# A nanobody against pyrroline-5-carboxylate reductase

Our target is pyrroline-5-carboxylate reductase from Sutterella: MLTIGFLGGGNMAGALIGGLLAGGPRSDLKVHVTDLHEDKLARLAALGAQTHSGVGEWAASCDLMVFAVKPQGMKTALASLMPFLNPDGAALTIAAGIEAAAYADWLNGYPLMRAMPNTPAMVGMGVSGLWIPAGISETAANAARQVLAAAGKVVEVKTEADIDLVGAIPGSGPAYVFRFMEALEKAGIKRGLPPESAHALALGTVLGAAVLADKSGEAFSKLRENVTSKGGTTAKALEVMNNRDIDGMMDEAVNAALKRTAEMKALFR

Our starting nanobody, numbered sequentially along the chain: QVQLVESGGGLVQAGGSLRLSCAASGSFYRINVMGWYRQAPGKQRELVAAIARSGTTSYADSVKGRFTLSRDNAKNTVYLQMNSLKPEDTAVYYCNVWSVFDYWGQGTQVTVSS

Backbone model:
């Protein structure tokens, strides 16, 4: 019997719990959750989680405690939780912008892993980064893997700094993709497509391309070449994208996200 | 687009019964939980009952033993059987579907006269 606790029951915690309990309550797993909002707790209880209005003795039974509150309230929430933490357990934070050193200070060295999930976890198609520092037990590491795998793929990274890269790529990446779909949609509308047609075509294009790439396993450059006839309309469109330095644009976007991450870490020390 | 169609509200005397129905239609990824919330005049919206895809239910303490929630997964429809109604059950009842996001019905009035 594995026991996992969640501090916070927001959208990401809900996606992880929903994935863990997709088939209903489990005999091999107990899930505890606390949140300030009773309506969030009630629907998590319907999934089979044991809900709590606040921190308490239930936390002492947890092999893994998942920190799923917003960074701004994390220190205060952890001050309340700390006296109840299982001395043989470990924590997994999914919050952005707080370094492991800050948690170590606040929790007097309690074992902690960091993860960076992304919002497609809400449809079971997430990509989460996971950092497991030295000294974490295999039991705790496997519990963290199980939690994150419930909502998508898990990529273990070697350093804590690599979590920032996860934040800048798959963390912010869904927004980059939504922005691209919006731009393609707008281009179609400008040329007379009805808005709902432009939406369906833009969405279907990106979804189809992503699935094709995943199923084929081919390099992105090869897939691009395969749909680009010499002297064709696609070639002309790609020439515009290349002349506008799409690589440089993406590099600058990722750097901006990383710079903001560094600012946030200074803020939440 | 997700659409929620609620029915079954109305006026009933204390001690009576009503059955609410909510049918969810449109393009869903996966419905995790369906249920009912209510809001009385001047009060905050509160959960009444929720049911997961598995059939697991959760009820507000104020309605336990009096209300029964059931779900027809094939029709994406949830039913709330409300027995032994009290004047304090008077409220607008809102259907809620938790899929990727929360979706809400327009609400149906339930009035319990003393």
């Amino acid at each position: 019997m594995l026991t996992i606790g969640f501090l916070g029951g927001g959208n990401m915690a809900g996606a992880l719990i929903g994935g863990l309990l997709a088939g209903g309550p489990r005999s091999d797993l107990k899930v505890h959750v606390t949140d300030l909002h009773e309506d969030k707790l009630a629907r998590l209880a319907a999934l089979g989680a044991q809900t709590h209005s606040g921190v308490g003795e239930w936390a002492a039974s947890c092999d893994l405690m998942v920190f799923a509150v917003k960074p701004q309230g994390m220190k205060t929430a952890l001050a309340s939780l700390m006296p109840f933490l299982n001395p043989d357990g470990a924590a997994l934070t999914i919050a952005a912008g707080i370094e492991a050193a800050a948690y170590a200070d606040w929790l007097n060295g309690y074992p902690l892993m960091r993860a960076m999930p992304n919002t497609p976890a809400m449809v079971g198609m997430g990509v989460s980064g996971l950092w497991i520092p030295a000294g974490i037990s295999e039991t705790a590491a496997n519990a963290a893997r199980q939690v994150l795998a419930a909502a998508g793929k898990v990529v273990e990274v070697k350093t804590e700094a690599d979590i920032d890269l996860v934040g800048a790529i798959p963390g912010s990446g869904p927004a980059y993709v939504f922005r691209f779909m919006e731009a393609l949609e707008k281009a179609g509308i400008k040329r007379g497509l009805p808005p709902e047609s432009a939406h369906a075509l833009a969405l279907g294009t990106v979804l189809g391309a992503a699935v094709l790439a995943d199923k084929s396993g081919e390099a992105f450059s090869k897939l691009r070449e395969n749909v680009t006839s010499k002297g064709g309309t696609t070639a002309k469109a790609l020439e515009v994208m290349n002349n506008r330095d799409i690589d440089g644009m993406m590099d600058e976007a990722v750097n901006a996200a990383l710079k903001r991450t560094a600012e946030m870490k200074a803020l939440f020390r | 687009q997700v659409q929620l169609v609620e029915s079954g509200g109305g006026l009933v005397q204390a001690g009576g019964s009503l059955r609410l129905s909510c049918a969810a239609s449109g393009s869903f990824y996966r419905i995790n939980v369906m249920g009912w919330y209510r809001q009385a005049p001047g009060k905050q919206r509160e959960l009444v009952a929720a049911i997961a895809r598995s059939g697991t239910t959760s009820y507000a303490d104020s309605v336990k033993g009096r209300f029964t929630l059931s779900r027809d997964n094939a029709k994406n429809t949830v039913y709330l059987q409300m027995n032994s109604l009290k004047p304090e059950d008077t409220a607008v009842y809102y259907c809620n579907v938790w899929s990727v996001f929360d979706y809400w019905g327009q609400g149906t009035q339930v009035t319990v006269s003393s």

All the structures and binding outcomes here come from prediction, and none has been measured.

## CDR1, CDR3 and the target's helices

We begin by changing the binder's tyrosine 29 to leucine and tryptophan 98 to tyrosine. Tyr29, in CDR1, rests on the target's Val123 and hydrogen-bonds to its backbone. Trp98, in CDR3, lies against the target's Gly14, Arg43, Leu44 and Leu47. Following these substitutions, the binder is predicted to bind far less tightly, and no reliable pose emerges. Both side chains shrink, so lost packing is plausible, but we cannot apportion the blame. The starting sequence remains our working design.

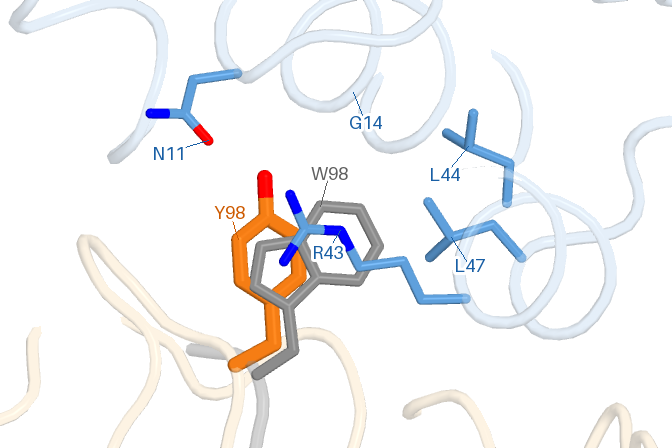
Tryptophan 98 to tyrosine, with the old side chain gray, the new one orange, and the target's Asn11, Gly14, Arg43, Leu44 and Leu47 blue. The close-ups each come from a single predicted structure, whose polar contacts are dashed; some don't hold up in repeat predictions, and the text doesn't count them.

Next we take tyrosine 29 to phenylalanine and valine 33 to alanine. Tyr29 has its contact with the target's Val123, while Val33 meets the target's Arg43, Ala46 and Leu47. When this pair is modeled, the complex is severely destabilized, again without a trustworthy pose. Phenylalanine lacks the hydroxyl and alanine offers less hydrophobic surface; either loss could matter.

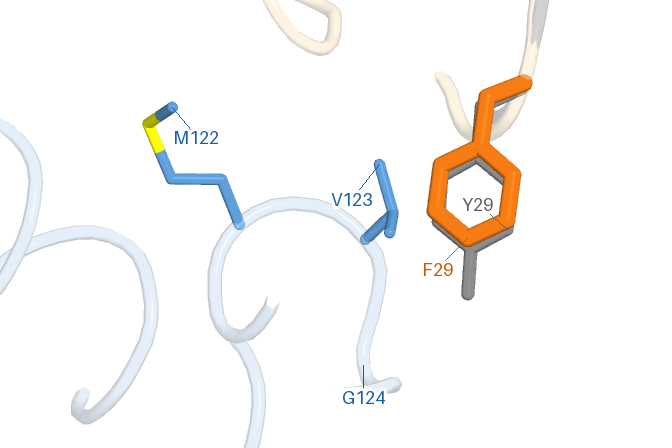
Tyrosine 29 to phenylalanine, near the target's Met122, Val123 and Gly124.

Now we combine tyrosine 29 to tryptophan, tryptophan 98 to isoleucine, phenylalanine 101 to leucine and aspartate 102 to glutamate. Besides the Tyr29 and Trp98 contacts, this involves Phe101, which sits on the target's Met122, and Asp102, which forms a salt bridge with the target's Arg43. Predicted binding deteriorates sharply, and the binder cannot be placed with confidence. Glutamate keeps the charge, but isoleucine is a poor substitute for a broad indole ring. That is only one suspect among several.

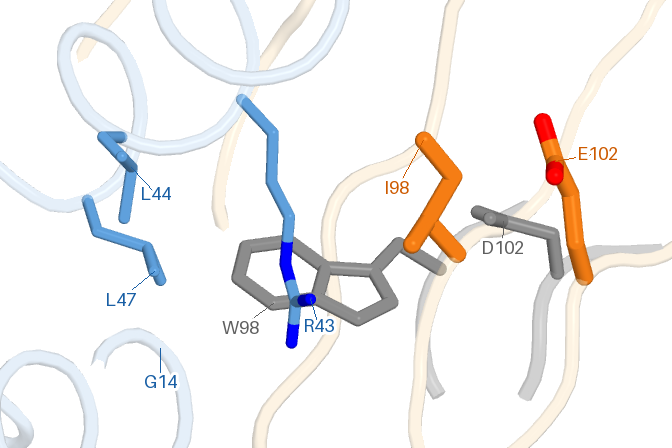
Tryptophan 98 to isoleucine and aspartate 102 to glutamate, with the target's Gly14, Arg43, Leu44 and Leu47.

## CDR2 and its neighbors in CDR1

Consider alanine 52 to valine, on its own. The methyl group of Ala52, in CDR2, presses on the target's Leu47. Incorporating valine is predicted to reduce affinity greatly, leaving no dependable pose. With a single substitution, we can locate the problem: this position probably has no room for a branched side chain, even a hydrophobic one facing a leucine.

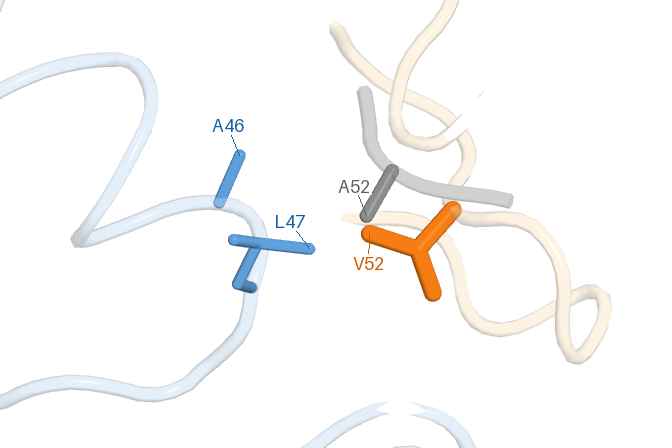
Alanine 52 to valine, opposite the target's Ala46 and Leu47.

Our next mutant takes tyrosine 29 to arginine and threonine 56 to isoleucine. The original residues touch the target's Val123 and Ala46, respectively. Against the working design, the predicted advantage goes to the working design. Arg29 still lies on Val123 and Ile56 on Ala46, but the hydrogen bond from position 29 is gone. That may explain the decline, although isoleucine could contribute too.

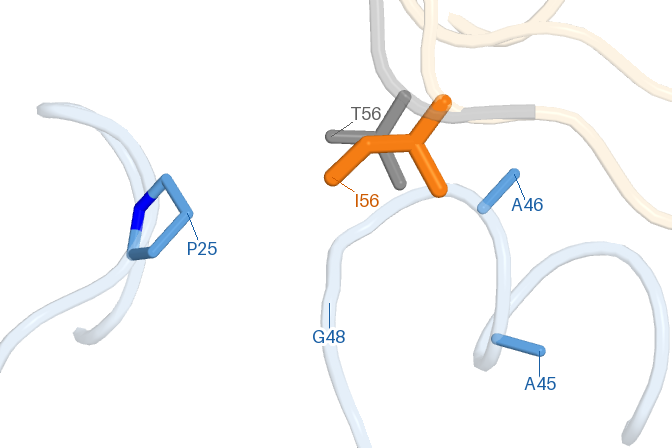
Threonine 56 to isoleucine, among the target's Pro25, Ala45, Ala46 and Gly48.

Then come serine 54 to lysine and serine 58 to glycine. Ser54 only grazes the target's loop at Gly23 and Gly24, and Ser58 sits against the target's Ala46. Following these substitutions, the binder is expected to bind less tightly. Lys54 does settle onto the glycines, but Gly58 hardly reaches Ala46. The binder's Tyr37 also leaves the target's Asp39, and Ala52 leaves the target's Leu47. The gain at the loop seems not to cover the losses along the helix.

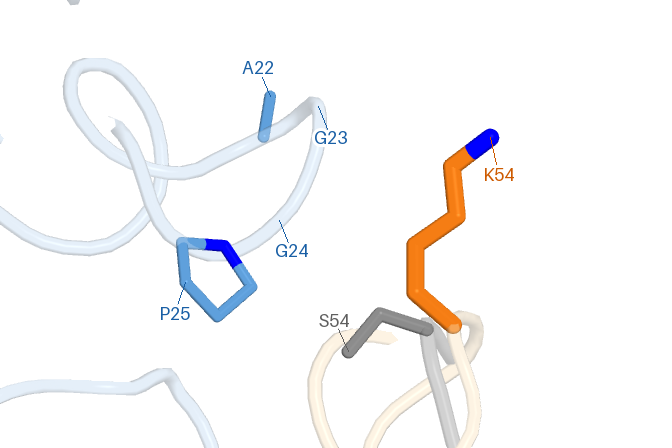
Serine 54 to lysine, beside the target's Ala22, Gly23, Gly24 and Pro25.

What about serine 58 to isoleucine, replacing that same small contact with the target's Ala46? When this is modeled, the stability of the complex is essentially unaffected. Ile58 covers the target's Ala45 as well as Ala46, while the binder's Thr56 loses its hold on Ala46. It looks like an even trade, and we keep serine.

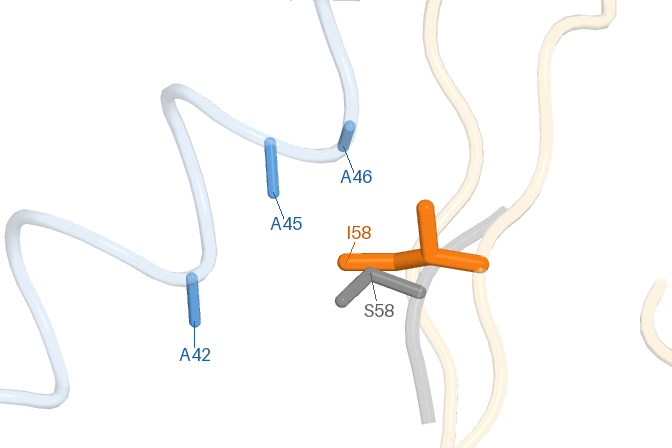
Serine 58 to isoleucine, facing the target's Ala42, Ala45 and Ala46.

Back in CDR1, we change asparagine 32 to serine. Asn32 just brushes the target's Leu47. Predicted binding remains comparable. Serine brushes the same leucine, so exchanging these small polar residues apparently costs little and adds little. Asparagine stays.

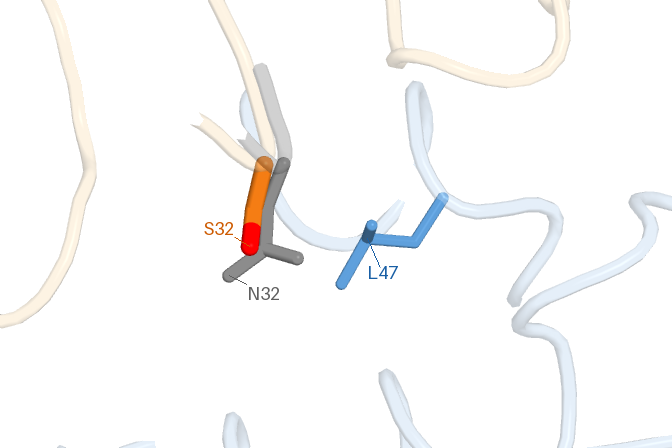
Asparagine 32 to serine, near the target's Leu47.

Now we make valine 33 to isoleucine, isoleucine 51 to leucine, serine 54 to tyrosine and threonine 56 to glycine. On the target, Val33 touches Arg43, Ala46 and Leu47, Thr56 rests on Ala46, Ile51 skims that alanine, and Ser54 skims Gly23 and Gly24. Incorporating this set is predicted to leave affinity about the same.

The pose does shift, though. Tyr54 spreads over the target's Gly23, Gly24, Pro25 and Leu47, and the binder's Arg30 reaches the target's Val123. Meanwhile Ile33 keeps only the target's Leu47, Ala52 loses it, and Leu51 and Gly56 make no lasting contact. Gains and losses presumably cancel, and the working design is unchanged.

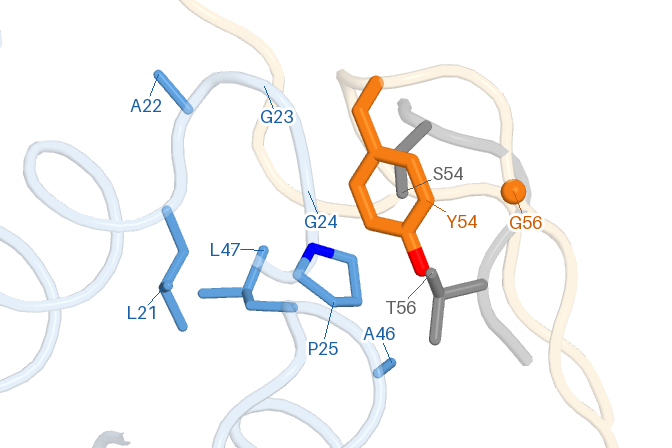
Serine 54 to tyrosine and threonine 56 to glycine, with the target's Leu21 through Pro25, Ala46 and Leu47.

We return to position 52 with alanine 52 to glycine, removing the methyl that touches the target's Leu47. Against the working design, the predicted advantage goes to the mutant, which takes its place. Gly52 itself only skims the target's Ala46. However, the binder's Asn32 now packs against the target's Leu47, and Ser58 exchanges its contact with Ala46 for a hydrogen bond to the backbone of the target's Ala42. Together with the valine result, this suggests that less bulk here lets the neighbors seat themselves better.

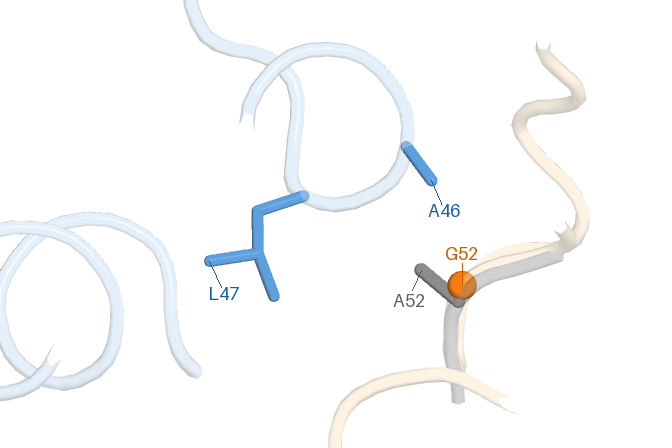
Alanine 52 to glycine, opposite the target's Ala46 and Leu47.

## Where CDR1 and CDR2 meet the target

With Gly52 in place, we change isoleucine 31 to tyrosine and threonine 56 to valine. Ile31 has no consistent contact, and Thr56 lies on the target's Ala46. Following these substitutions, the binder is predicted to bind more tightly, so we carry both forward.

Tyr31 lies across the target's Ala15, Gly18 and Leu47, Val56 touches Pro25 as well as Ala46, and the binder's Arg30 hydrogen-bonds to the backbone of the target's Ala150. The recent Asn32 and Ser58 contacts disappear, as does that of Trp98 with the target's Gly14. Covering more nonpolar surface probably helps, but we cannot credit either substitution alone.

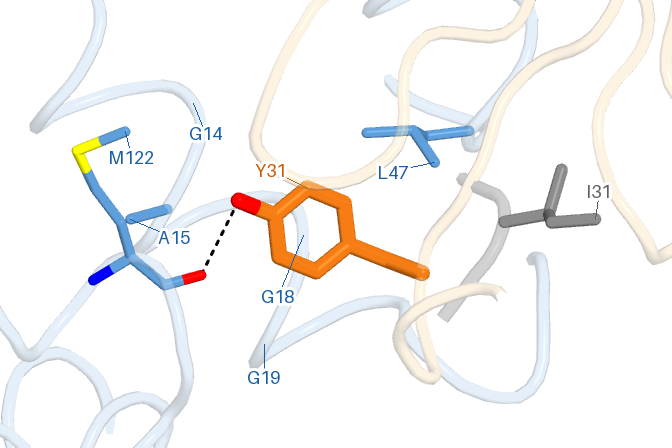
Isoleucine 31 to tyrosine, with the old binder laid onto the new pose, near the target's Gly14, Ala15, Gly18, Gly19, Leu47 and Met122.

On that design we make phenylalanine 28 to isoleucine, arginine 30 to glycine, tyrosine 31 back to isoleucine and serine 54 to threonine. Phe28 has no regular partner, Arg30 and Tyr31 make the contacts we just saw, and Ser54 grazes the target's Gly24 and Pro25. When these are modeled, the complex is stabilized, and this mutant becomes the working design.

Ile28 stays out of contact and Gly30 just brushes the target's Met122 and Val123. Ile31, previously idle, now packs against the target's Gly14, Ala15 and Leu47, and Thr54 against Gly24. The binder's own Leu47, in the framework, rests on the target's Asp39 and makes a backbone hydrogen bond to it, while the binder's Ala50 meets the target's Arg43. Tyr29 gives up its hydrogen bonds to the target's Val123 and Gly124, and Val56 leaves Pro25. The benefit may come from a closer fit along the Asp39 helix, though no substitution is isolated.

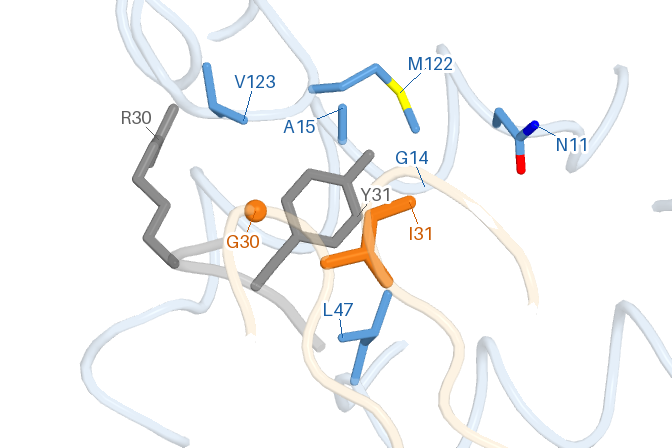
Tyrosine 31 to isoleucine and arginine 30 to glycine, with the old binder laid onto the new pose, near the target's Asn11, Gly14, Ala15, Leu47, Met122 and Val123.

## Along the helix from Asp39 to Leu47

Next are glycine 52 to isoleucine and aspartate 102 to lysine. Gly52 skims the target's Ala46, and Asp102 pairs with the target's Arg43. Predicted binding deteriorates drastically, with no credible pose. Isoleucine probably crowds the site as valine seemed to, and lysine would put a positive charge beside arginine. Either might suffice, and we keep neither.

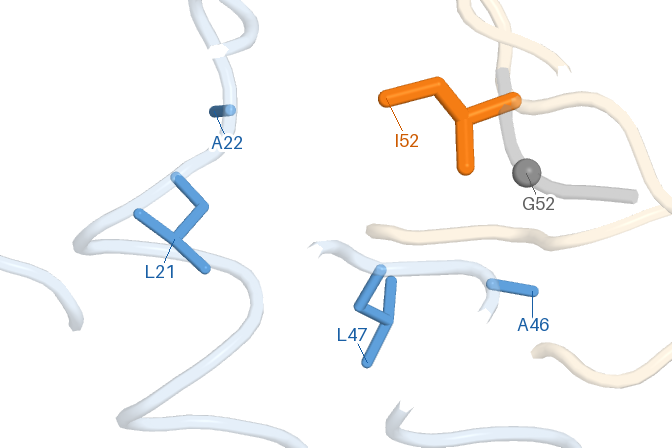
Glycine 52 to isoleucine, with the target's Leu21, Ala22, Ala46 and Leu47.

We also try isoleucine 51 to tyrosine and asparagine 96 to threonine. Ile51 hardly touches the target's Ala46, and Asn96 has no stable contact. Incorporating these is expected to reduce affinity greatly. The new residues engage the target no more than the old ones. The binder's Leu47 loses its packing and hydrogen bond with the target's Asp39, although Tyr37 gains a hydrogen bond to that residue's backbone and Thr54 reaches the target's Ala22. These contacts do not readily explain so large a drop; the substitutions may disturb the nanobody's own structure.

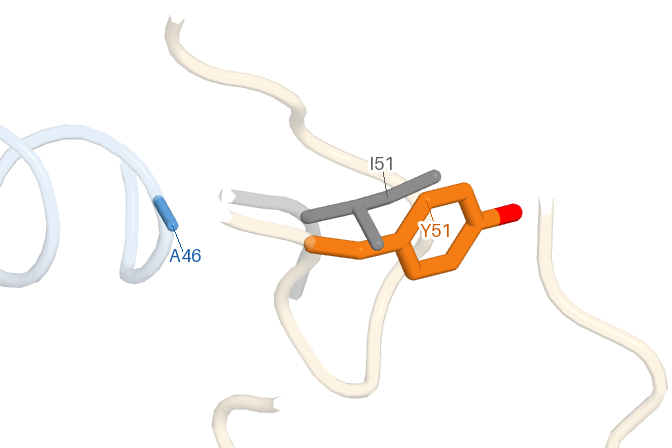
Isoleucine 51 to tyrosine, near the target's Ala46.

## What this target wants

The best design overall carries phenylalanine 28 to isoleucine, arginine 30 to glycine, alanine 52 to glycine, serine 54 to threonine and threonine 56 to valine. It is predicted to bind far better than the starting nanobody, with a confidently modeled interface.

Its sequence is: QVQLVESGGGLVQAGGSLRLSCAASGSIYGINVMGWYRQAPGKQRELVAAIGRTGVTSYADSVKGRFTLSRDNAKNTVYLQMNSLKPEDTAVYYCNVWSVFDYWGQGTQVTVSS

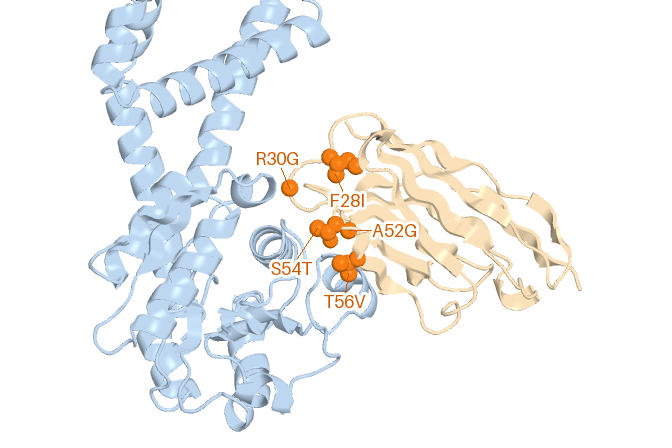
The whole final complex, with the target pale blue, the binder pale orange, and side chains that differ from the start as orange spheres.

The predictions favor a close fit along the target's helix from Asp39 to Leu47. The binder's Trp98 spreads its ring over the target's Gly14, Arg43, Leu44 and Leu47 and hydrogen-bonds to Asn11, while Asp102 supplies a negative charge for Arg43. Both look worth keeping, though neither was changed alone.

Around them, the predictions favor compact hydrophobic residues: Ile31 and Val33 on the target's Leu47, Val56 on Ala46, and Ala50 against Arg43. The binder's framework Tyr37 and Leu47 hold the target's Asp39, Thr54 touches Gly24, and Ser58 hydrogen-bonds to the backbone of Ala42. The early contacts with the target's Met122 and Val123 are no longer prominent.

The clearest predicted preference is for glycine at binder position 52, where branched side chains should be avoided. The predictions also caution, less directly, against shrinking Trp98, reversing the charge at 102, or altering Ile51 and Asn96 together.